Stepwise mutation of a nanobody against an ADF-H domain-containing protein

The target is an ADF-H domain-containing protein from Dikarya, with the sequence: MSSNLYTFSSVVLSNIKKFRFESIKSDSLQASIYKINKDSYEIEQEEIDDDDDIDSVELLVEELPDNQPRYIILSYPYKTNDNRLKTPLVLIYWIPPTTSQQYKMLYAGAVEIFRDKAGVNKLIKIEDEEEFESLDELIKD

The starting binder is a nanobody (VHH) of 113 residues, with the sequence: EVQLVESGGGVVQPGGSLRLSCVASRILYDDDIFAWYRQTPGNQRDWLATIEGDSEIDYADSVKGRFTVSRDNAKNTVYLQMNSLRPEDTALYYCRDQDYDYWGQGTLVTVSS

The two are predicted to dock like this:
């Protein structure tokens, strides 16, 4: 099928699964960040110091590069119109404005495969840090 | 679209057992993740157990050894077997379908002497 170009190591697949299992245990915001190796086309998890928890949108934005895309699996707490708390998993497709054309093409080629492997139904493309301020509206939509 | 219907709650004495069921309105696949939670009035909901497939299972420490989660994909159903029930297990119990973030309306369990 589509897996001949891009690869997921067993470690990355295990980490995605672990994130899905662990995120379900809490109503807090949780995120994990992934990148593509431009030489090998391997999907890699972003290294974050010493199990730092990303538990807010502000912390998430601070971890994102200014000039390269990322995939983020995000468990986002919000309240529905009838005041029920939900924590859906969403895929954030981060593509900052200074991204090179090669990186844009690299990430565009893998986004649907990543969504499928991550088991996440909702994809939200974000191209500017200010768009993170509208996450409630983007996720409800 | 997807509905989850919990059942099996009721009133039971301490030390008793109940089996909760969560019936989904969709086909269950081995990579689907379901979870059980409980909530008492005025408190945050507590995660109890998570199941993916029939062998990827985790439990909260408070229920480990007393509660067992299982599933029957042929019946689109997830179960929570609750043994050695205590008064502090009194709560409204919910199931959750993580892939769609759907929640049931809950089934009430009352443990009282």
């Amino acid at each position: 099928m589509s897996s001949n170009l891009y690869t997921f190591s067993s470690v990355v697949l295990s980490n995605i699964k672990k994130f899905r299992f662990e995120s379900i245990k809490s109503d807090s915001l949780q995120a994990s960040i992934y990148k593509i190796n431009k030489d090998s086309y391997e999907i890699e998890q972003e290294e974050i110091d010493d199990d730092d928890d990303i538990d807010s949108v502000e912390l998430l934005v601070e971890e994102l590069p200014d000039n390269q895309p990322r995939y983020i699996i995000l468990s986002y707490p919000y309240k529905t119109n009838d005041n029920r708390l939900k924590t859906p998993l969403v895929l954030i497709y981060w593509i900052p404005p200074t991204t090179s054309q090669q990186y844009k093409m690299l990430y565009a080629g893998a986004v649907e495969i990543f969504r499928d492997k991550a088991g996440v139904n909702k994809l939200i493309k974000i191209e500017d840090e200010e768009e993170f301020e509208s996450l409630d509206e983007l996720i409800k939509d | 679209e997807v509905q989850l219907v919990e059942s099996g709650g009721g009133v039971v004495q301490p030390g008793g057992s109940l089996r909760l069921s969560c019936v989904a309105s969709r086909i269950l696949y081995d990579d689907d993740i379901f979870a059980w939670y409980r909530q008492t009035p005025g408190n945050q909901r507590d995660w109890l157990a998570t199941i993916e497939g029939d062998s990827e299972i985790d439990y909260a420490d408070s229920v480990k050894g007393r509660f067992t989660v299982s599933r029957d994909n042929a019946k689109n159903t997830v179960y929570l077997q609750m043994n050695s029930l205590r008064p502090e297990d009194t709560a409204l119990y919910y199931c959750r379908d993580q892939d769609y973030d759907y929640w049931g309306q809950g089934t009430l369990v009352t443990v009282s002497s």

The site combines a helical face of the target, bearing Lys17, Arg20, Phe21, Ile24 and Lys25, with a stretch of strand and loop from Arg84 to Leu89 and a segment from Asp116 to Asn121. In the starting design, the binder's CDR1 and CDR2 loops and neighbouring framework cover the helical face, while CDR3 reaches from there to the other segments. Residues are numbered sequentially along each chain, without an antibody scheme. All structures and binding effects are computed rather than measured, and may be mistaken.

In round 1, Glu52Leu + Glu56Leu is predicted to be a much weaker binder than the starting design. Both CDR2 glutamates originally form salt bridges with target Lys17 and rest against target Phe21, whereas the variant cannot be placed reliably. Leucine cannot pair with lysine, so removing both charges is a plausible cause. The starting design is retained.

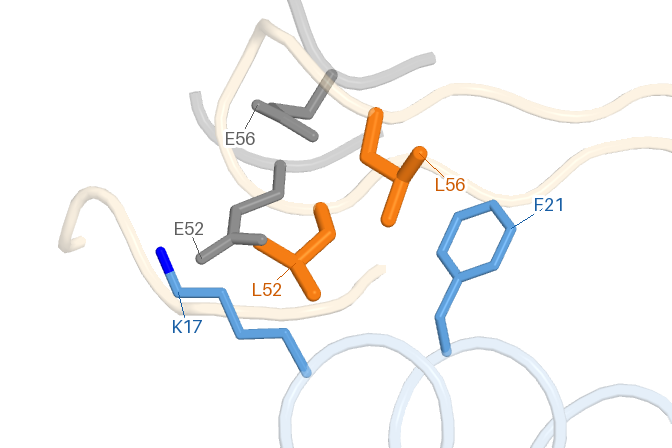
Glu52Leu + Glu56Leu beside target Lys17 and Phe21, with old side chains in gray, new ones in orange and target residues in blue. Only one of the repeated predictions is pictured each time, with dashes for its possible hydrogen bonds; some don't hold up in repeat predictions, and the text doesn't count them.

Round 2 tests Tyr29Arg + Asp99Glu: predicted binding improves over the starting design. Binder position 29, in CDR1, makes no lasting contact before or after. In CDR3, Asp99 has a salt bridge to target Arg20 and a backbone hydrogen bond to target Asn121. Glu99 gives these up and lies against that asparagine, as binder Tyr100 now does. Closer packing may outweigh the lost bonds, though neither mutation is isolated. Both are carried forward.

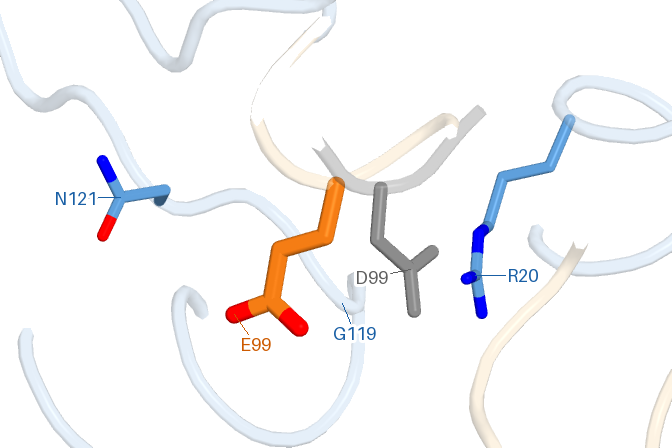
Asp99Glu with target Arg20, Gly119 and Asn121.

The likely effect of Thr50Ile + Asp101Trp, in round 3, is that binding gets much weaker. In CDR2, Ile50 keeps the threonine's contacts with target Phe21 and Ile24 and adds Lys25. In CDR3, Asp101 lies along target Lys86 to Pro88 and hydrogen-bonds to the Thr87 backbone, but Trp101 instead meets target Lys25 to Asp27 and Leu85. The binder shifts, and its Arg45 loses target Asp27 and Leu85. The bulky indole may not fit where the aspartate sat. Neither mutation is kept.

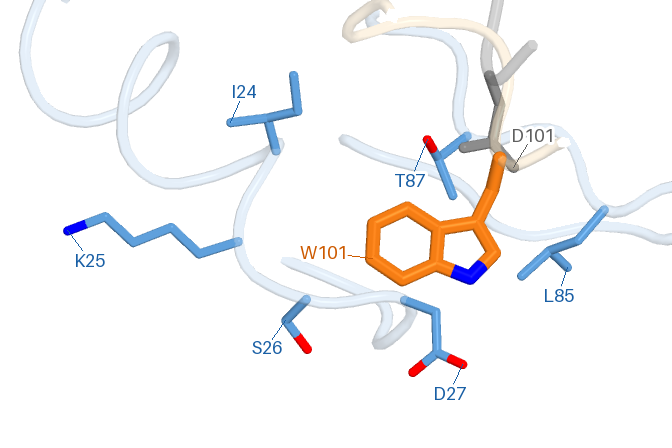
Asp101Trp with target Ile24 to Asp27, Leu85 and Thr87, the old binder laid onto the new pose.

In the Asp31Asn + Gly53Ser variant of round 4, modelled recognition of the target is better. Asp31 in CDR1 only grazes target Arg20, while Asn31 hydrogen-bonds to it through the main chain and also bonds to the backbone of target Asp116. An amide can donate a hydrogen bond and brings no negative charge towards that aspartate, which may explain the gain. Binder position 53 has no persistent contact in either form, although it could shape CDR2. Both mutations join the best design so far.

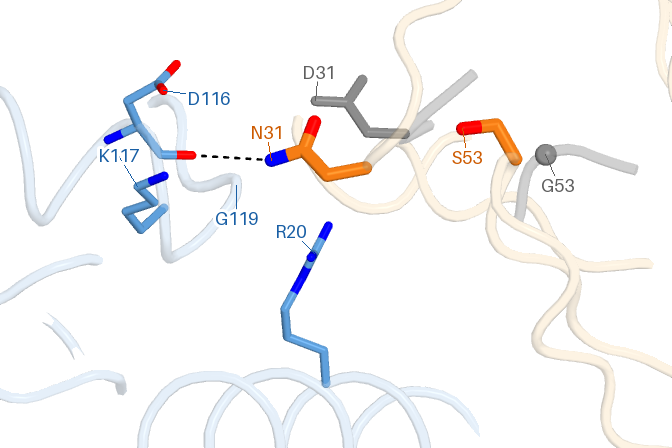
Asp31Asn + Gly53Ser with target Arg20, Asp116, Lys117 and Gly119.

In round 5, Asn31His + Thr50Leu is predicted to bind about as well as the best design so far. His31 keeps the backbone bond to target Arg20 but lacks the one to Asp116, and Leu50 covers target Phe21 and Ile24 as threonine does. The Asp116 bond therefore seems dispensable, unless the leucine compensates. The pair is not adopted.

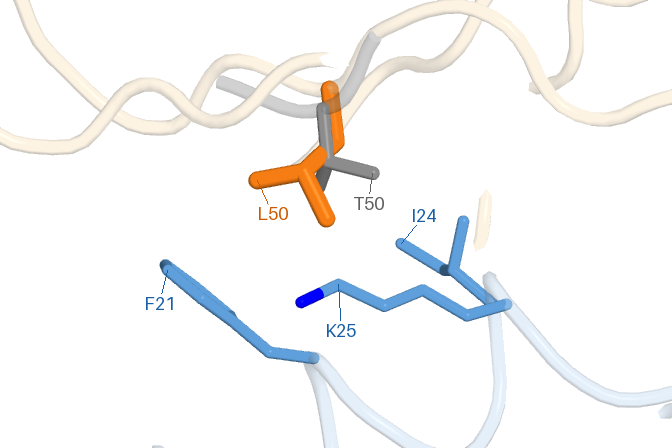
Thr50Leu with target Phe21, Ile24 and Lys25.

Round 6 tests Glu52Gln + Arg96Thr: predicted binding deteriorates sharply, and the pair is dropped. No dependable pose emerges. Glutamine lacks the charge that pairs with target Lys17, and threonine is probably too short to replace Arg96 of CDR3, which lies against target Ile24 and hydrogen-bonds to the side chain and backbone of target Thr87. Either loss could contribute.

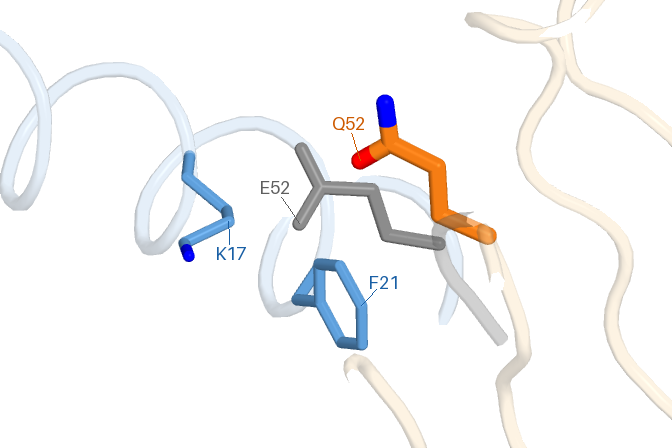
Glu52Gln with target Lys17 and Phe21.

The expected effect of Glu52Ile + Ile57Arg, in round 7, is that binding gets weaker. Ile52 still touches target Lys17 and Phe21 but forms no salt bridge, and binder position 57 only skims that phenylalanine in either form. Together the mutations make CDR2 less negative, which may suit this lysine-bearing helix poorly. Neither is retained.

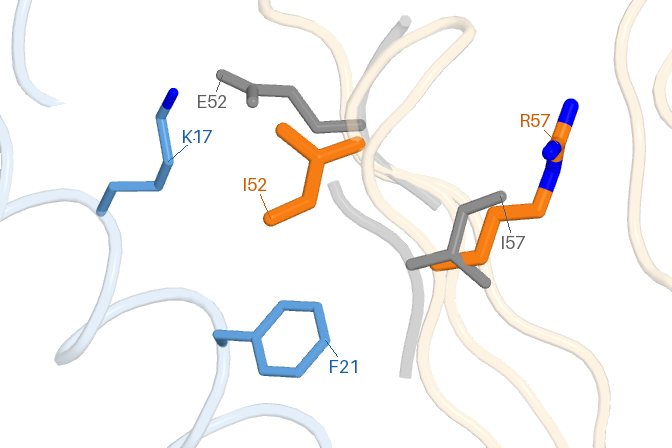
Glu52Ile + Ile57Arg with target Lys17 and Phe21.

In the Arg29Ile + Ile51Arg variant of round 8, modelled recognition is far poorer. Binder position 29 loses a marginal contact with target Asp116, and position 51 has no stable contact before or after, so direct contacts explain little. Elsewhere, binder Asn31 loses its bond to target Arg20, and CDR2 loses some packing against target Lys17 and Phe21, suggesting an indirect disturbance of the loops. The variant is discarded.

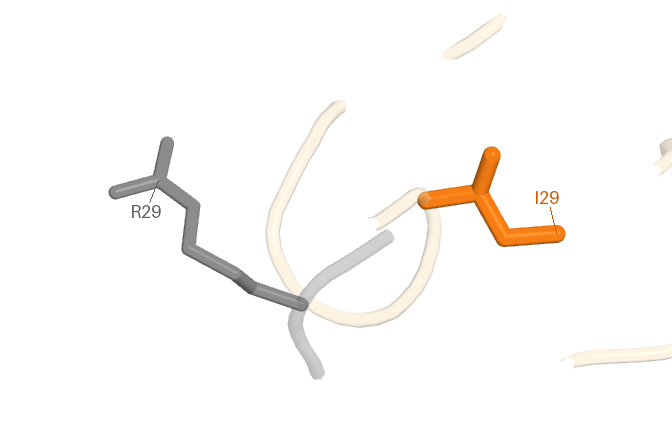
Arg29Ile, with the old binder laid onto the new pose and no target residue near enough to draw.

In round 9, Thr50Leu + Tyr100Trp is computed to be about as effective a binder as the best design so far. Leu50 again meets target Phe21 and Ile24, and Trp100 takes the tyrosine's place against target Asn121. Binder Glu52 and Asp58 lose some packing on the helix. The larger side chains appear tolerated without net benefit, and are not kept.

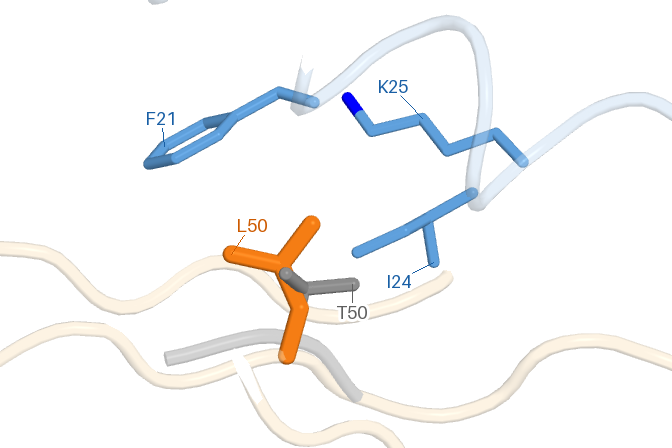
Thr50Leu beside target Phe21, Ile24 and Lys25.

Round 10 tests Ile33Tyr + Ile57Leu: predicted binding holds roughly steady. Tyr33 in CDR1 preserves contact with target Arg20 and Phe21, while Leu57 stays peripheral. CDR3 gains hydrogen bonds to the target backbone at Ile24 and Leu89, but binder Asn31 loses its bond to target Arg20 and binder Glu52 loses packing. These changes may cancel, and the best design so far stands.

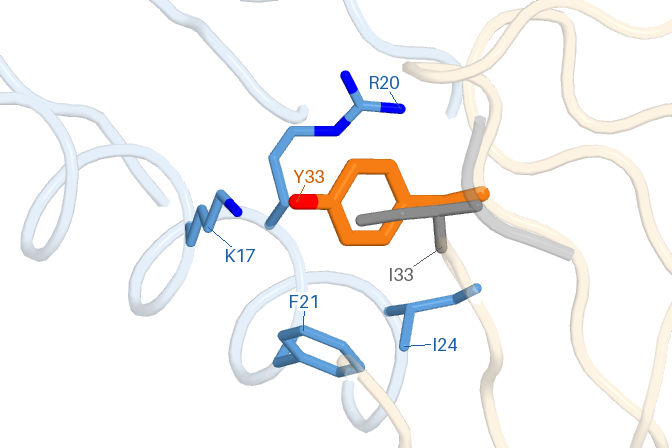
Ile33Tyr with target Lys17, Arg20, Phe21 and Ile24.

The likely effect of Ile33Gln + Gln98Asn, in round 11, is that binding gets weaker. Polar Gln33 only brushes target Arg20 and Phe21, where isoleucine sits snugly. Gln98 in CDR3 hydrogen-bonds to target Ser23 and the Arg20 backbone and lies against Ile24 and Leu89, whereas Asn98, a methylene shorter, scarcely reaches target Ile24. Lost packing and reach probably outweigh the new bonds from binder Glu99 to target Arg20 and Asn121. The pair is set aside.

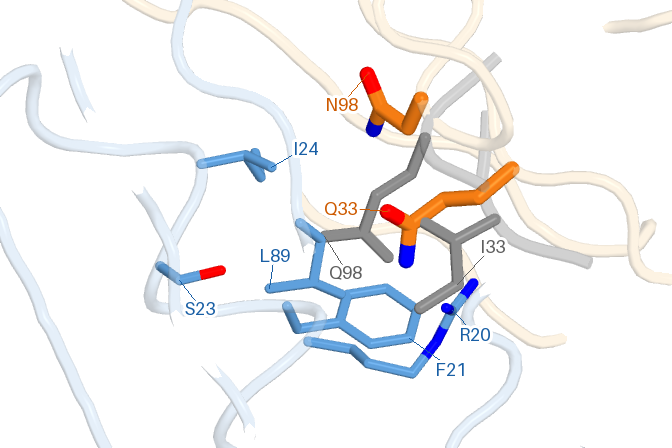
Ile33Gln + Gln98Asn with target Arg20, Phe21, Ser23, Ile24 and Leu89.

In the Glu99Arg + Asp101Arg variant of round 12, modelled recognition is far poorer. Beforehand, Glu99 runs along target Gly119 to Asn121 and Asp101 bonds to target Lys86 and Thr87. Afterwards, the binder's placement is uncertain. Long, positive side chains near target Arg20 and Lys86 could cause both repulsion and crowding. Neither mutation is kept.

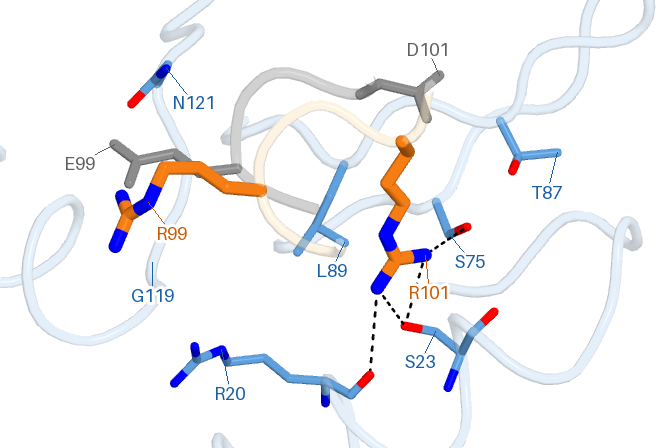
Glu99Arg + Asp101Arg with target residues including Arg20, Thr87, Leu89 and Asn121.

In round 13, Glu52Tyr + Arg96Thr is predicted to be a much weaker binder than the best design so far, and is dropped. As in round 6, the charge facing target Lys17 and the long side chain spanning target Ile24 and Thr87 are both removed, and no convincing pose results. The shared Arg96Thr is suspect, but both variants also lack binder Glu52.

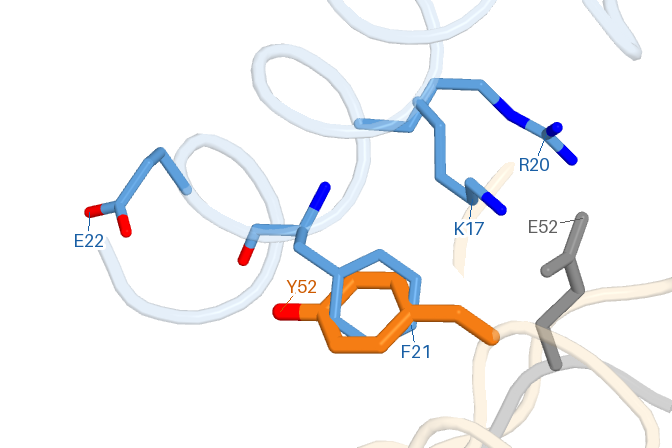
Glu52Tyr with target Lys17, Arg20, Phe21 and Glu22, the variant laid onto the earlier design's pose.

Round 14 tests Thr50Lys + Ile51Tyr: predicted binding deteriorates greatly. Thr50 faces the hydrophobic Phe21 and Ile24 of the target, where burying a lysine would probably be costly. Ile51 makes no sustained target contact, but replacing it might distort CDR2. Without a trustworthy pose, both explanations remain tentative. The pair is not adopted.

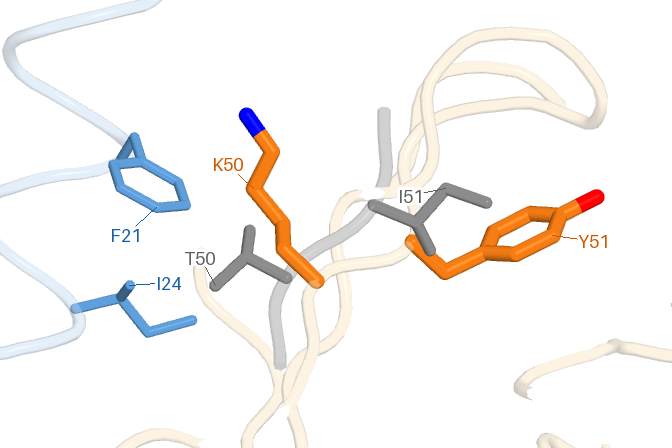
Thr50Lys + Ile51Tyr with target Phe21 and Ile24.

The expected effect of Glu52Leu + Glu56Asp, in round 15, is that binding gets neither appreciably stronger nor weaker. Leu52 loses its salt bridge but stays against target Lys17 and Phe21, while Asp56 maintains the pairing with the lysine. The contrast with round 1 suggests that one acid here can suffice, although the parent designs differ. The best design so far is unchanged.

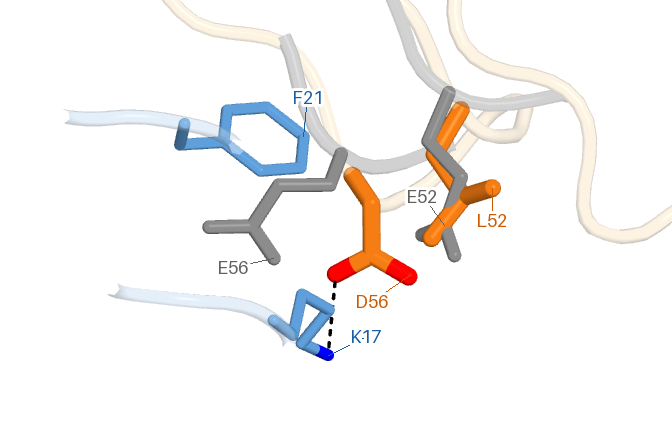
Glu52Leu + Glu56Asp with target Lys17 and Phe21.

In the Asn31Asp + Glu99Asp variant of round 16, modelled recognition is poorer. Both mutations restore starting residues. Asp31 loses the bonds to target Arg20 and Asp116. Asp99 regains its salt bridge with target Arg20 and its backbone bond to Asn121, but no longer packs along target Gly119 to Asn121. The recovered bonds apparently do not repay these losses, consistent with rounds 2 and 4, and the reversions are discarded.

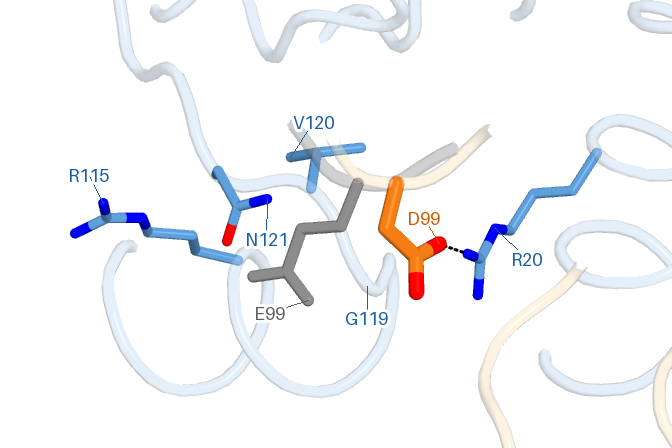
Glu99Asp with target Arg20, Arg115, Gly119, Val120 and Asn121.

In round 17, Arg96Tyr + Glu99Phe is predicted to be a stronger binder than the best design so far. Tyr96 retains contact with target Ile24 and a hydrogen bond to the Thr87 side chain, though not to its backbone. Phe99 covers target Gly119 to Asn121 as glutamate does, and binder Asp101 gains a salt bridge with target Lys86 and packing against Thr87. The rings may fill these sites without the cost of burying charges, but their contributions cannot be separated. Both are kept.

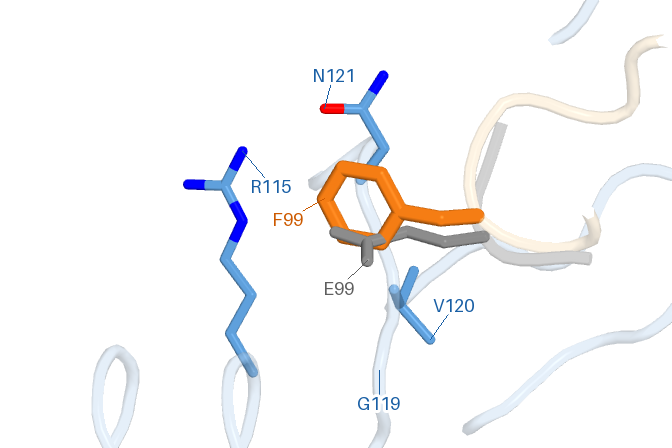
Glu99Phe with target Arg115, Gly119, Val120 and Asn121.

The best design overall carries Tyr29Arg + Asp31Asn + Gly53Ser + Arg96Tyr + Asp99Phe and is predicted to bind far better than the starting design. Its sequence is: EVQLVESGGGVVQPGGSLRLSCVASRILRDNDIFAWYRQTPGNQRDWLATIESDSEIDYADSVKGRFTVSRDNAKNTVYLQMNSLRPEDTALYYCYDQFYDYWGQGTLVTVSS

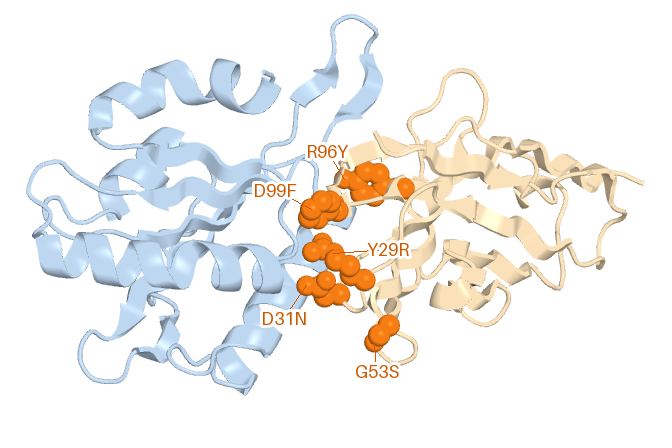
The whole final complex, with the target in pale blue, the binder in pale orange and side chains that differ from the start as orange spheres.

Taken together, the predictions favour a binder that covers target Phe21 and Ile24 with uncharged side chains and answers the surrounding lysines with acids. Binder Ile33, Ala35, Trp47 and Thr50 supply much of the cover, with tyrosine apparently tolerated at 33 and leucine at 50. At least one acid at binder position 52 or 56 is favoured opposite target Lys17, while binder Asp58 pairs with target Lys25. In CDR1, neutral Asn31 bonds to target Arg20 and Asp116, and binder Arg29 forms a salt bridge with that aspartate in the final model.

In CDR3, the favoured residue at 96 is long enough to reach target Ile24 and able to hydrogen-bond to target Thr87, as tyrosine is. The best models also have glutamine at binder position 98 to reach target Ser23, aromatic rings at 99 and 100 against the loop around target Asn121, and a compact acid at 101 beside target Lys86. Because the mutations come in pairs, the cautions are inferences. The predictions argue against stripping both acids from binder positions 52 and 56, shortening 96 or 98, placing glutamine at 33, adding bulk at 101, introducing positive charge at 50, 99 or 101, and replacing binder Ile51, even though it makes no lasting contact with the target.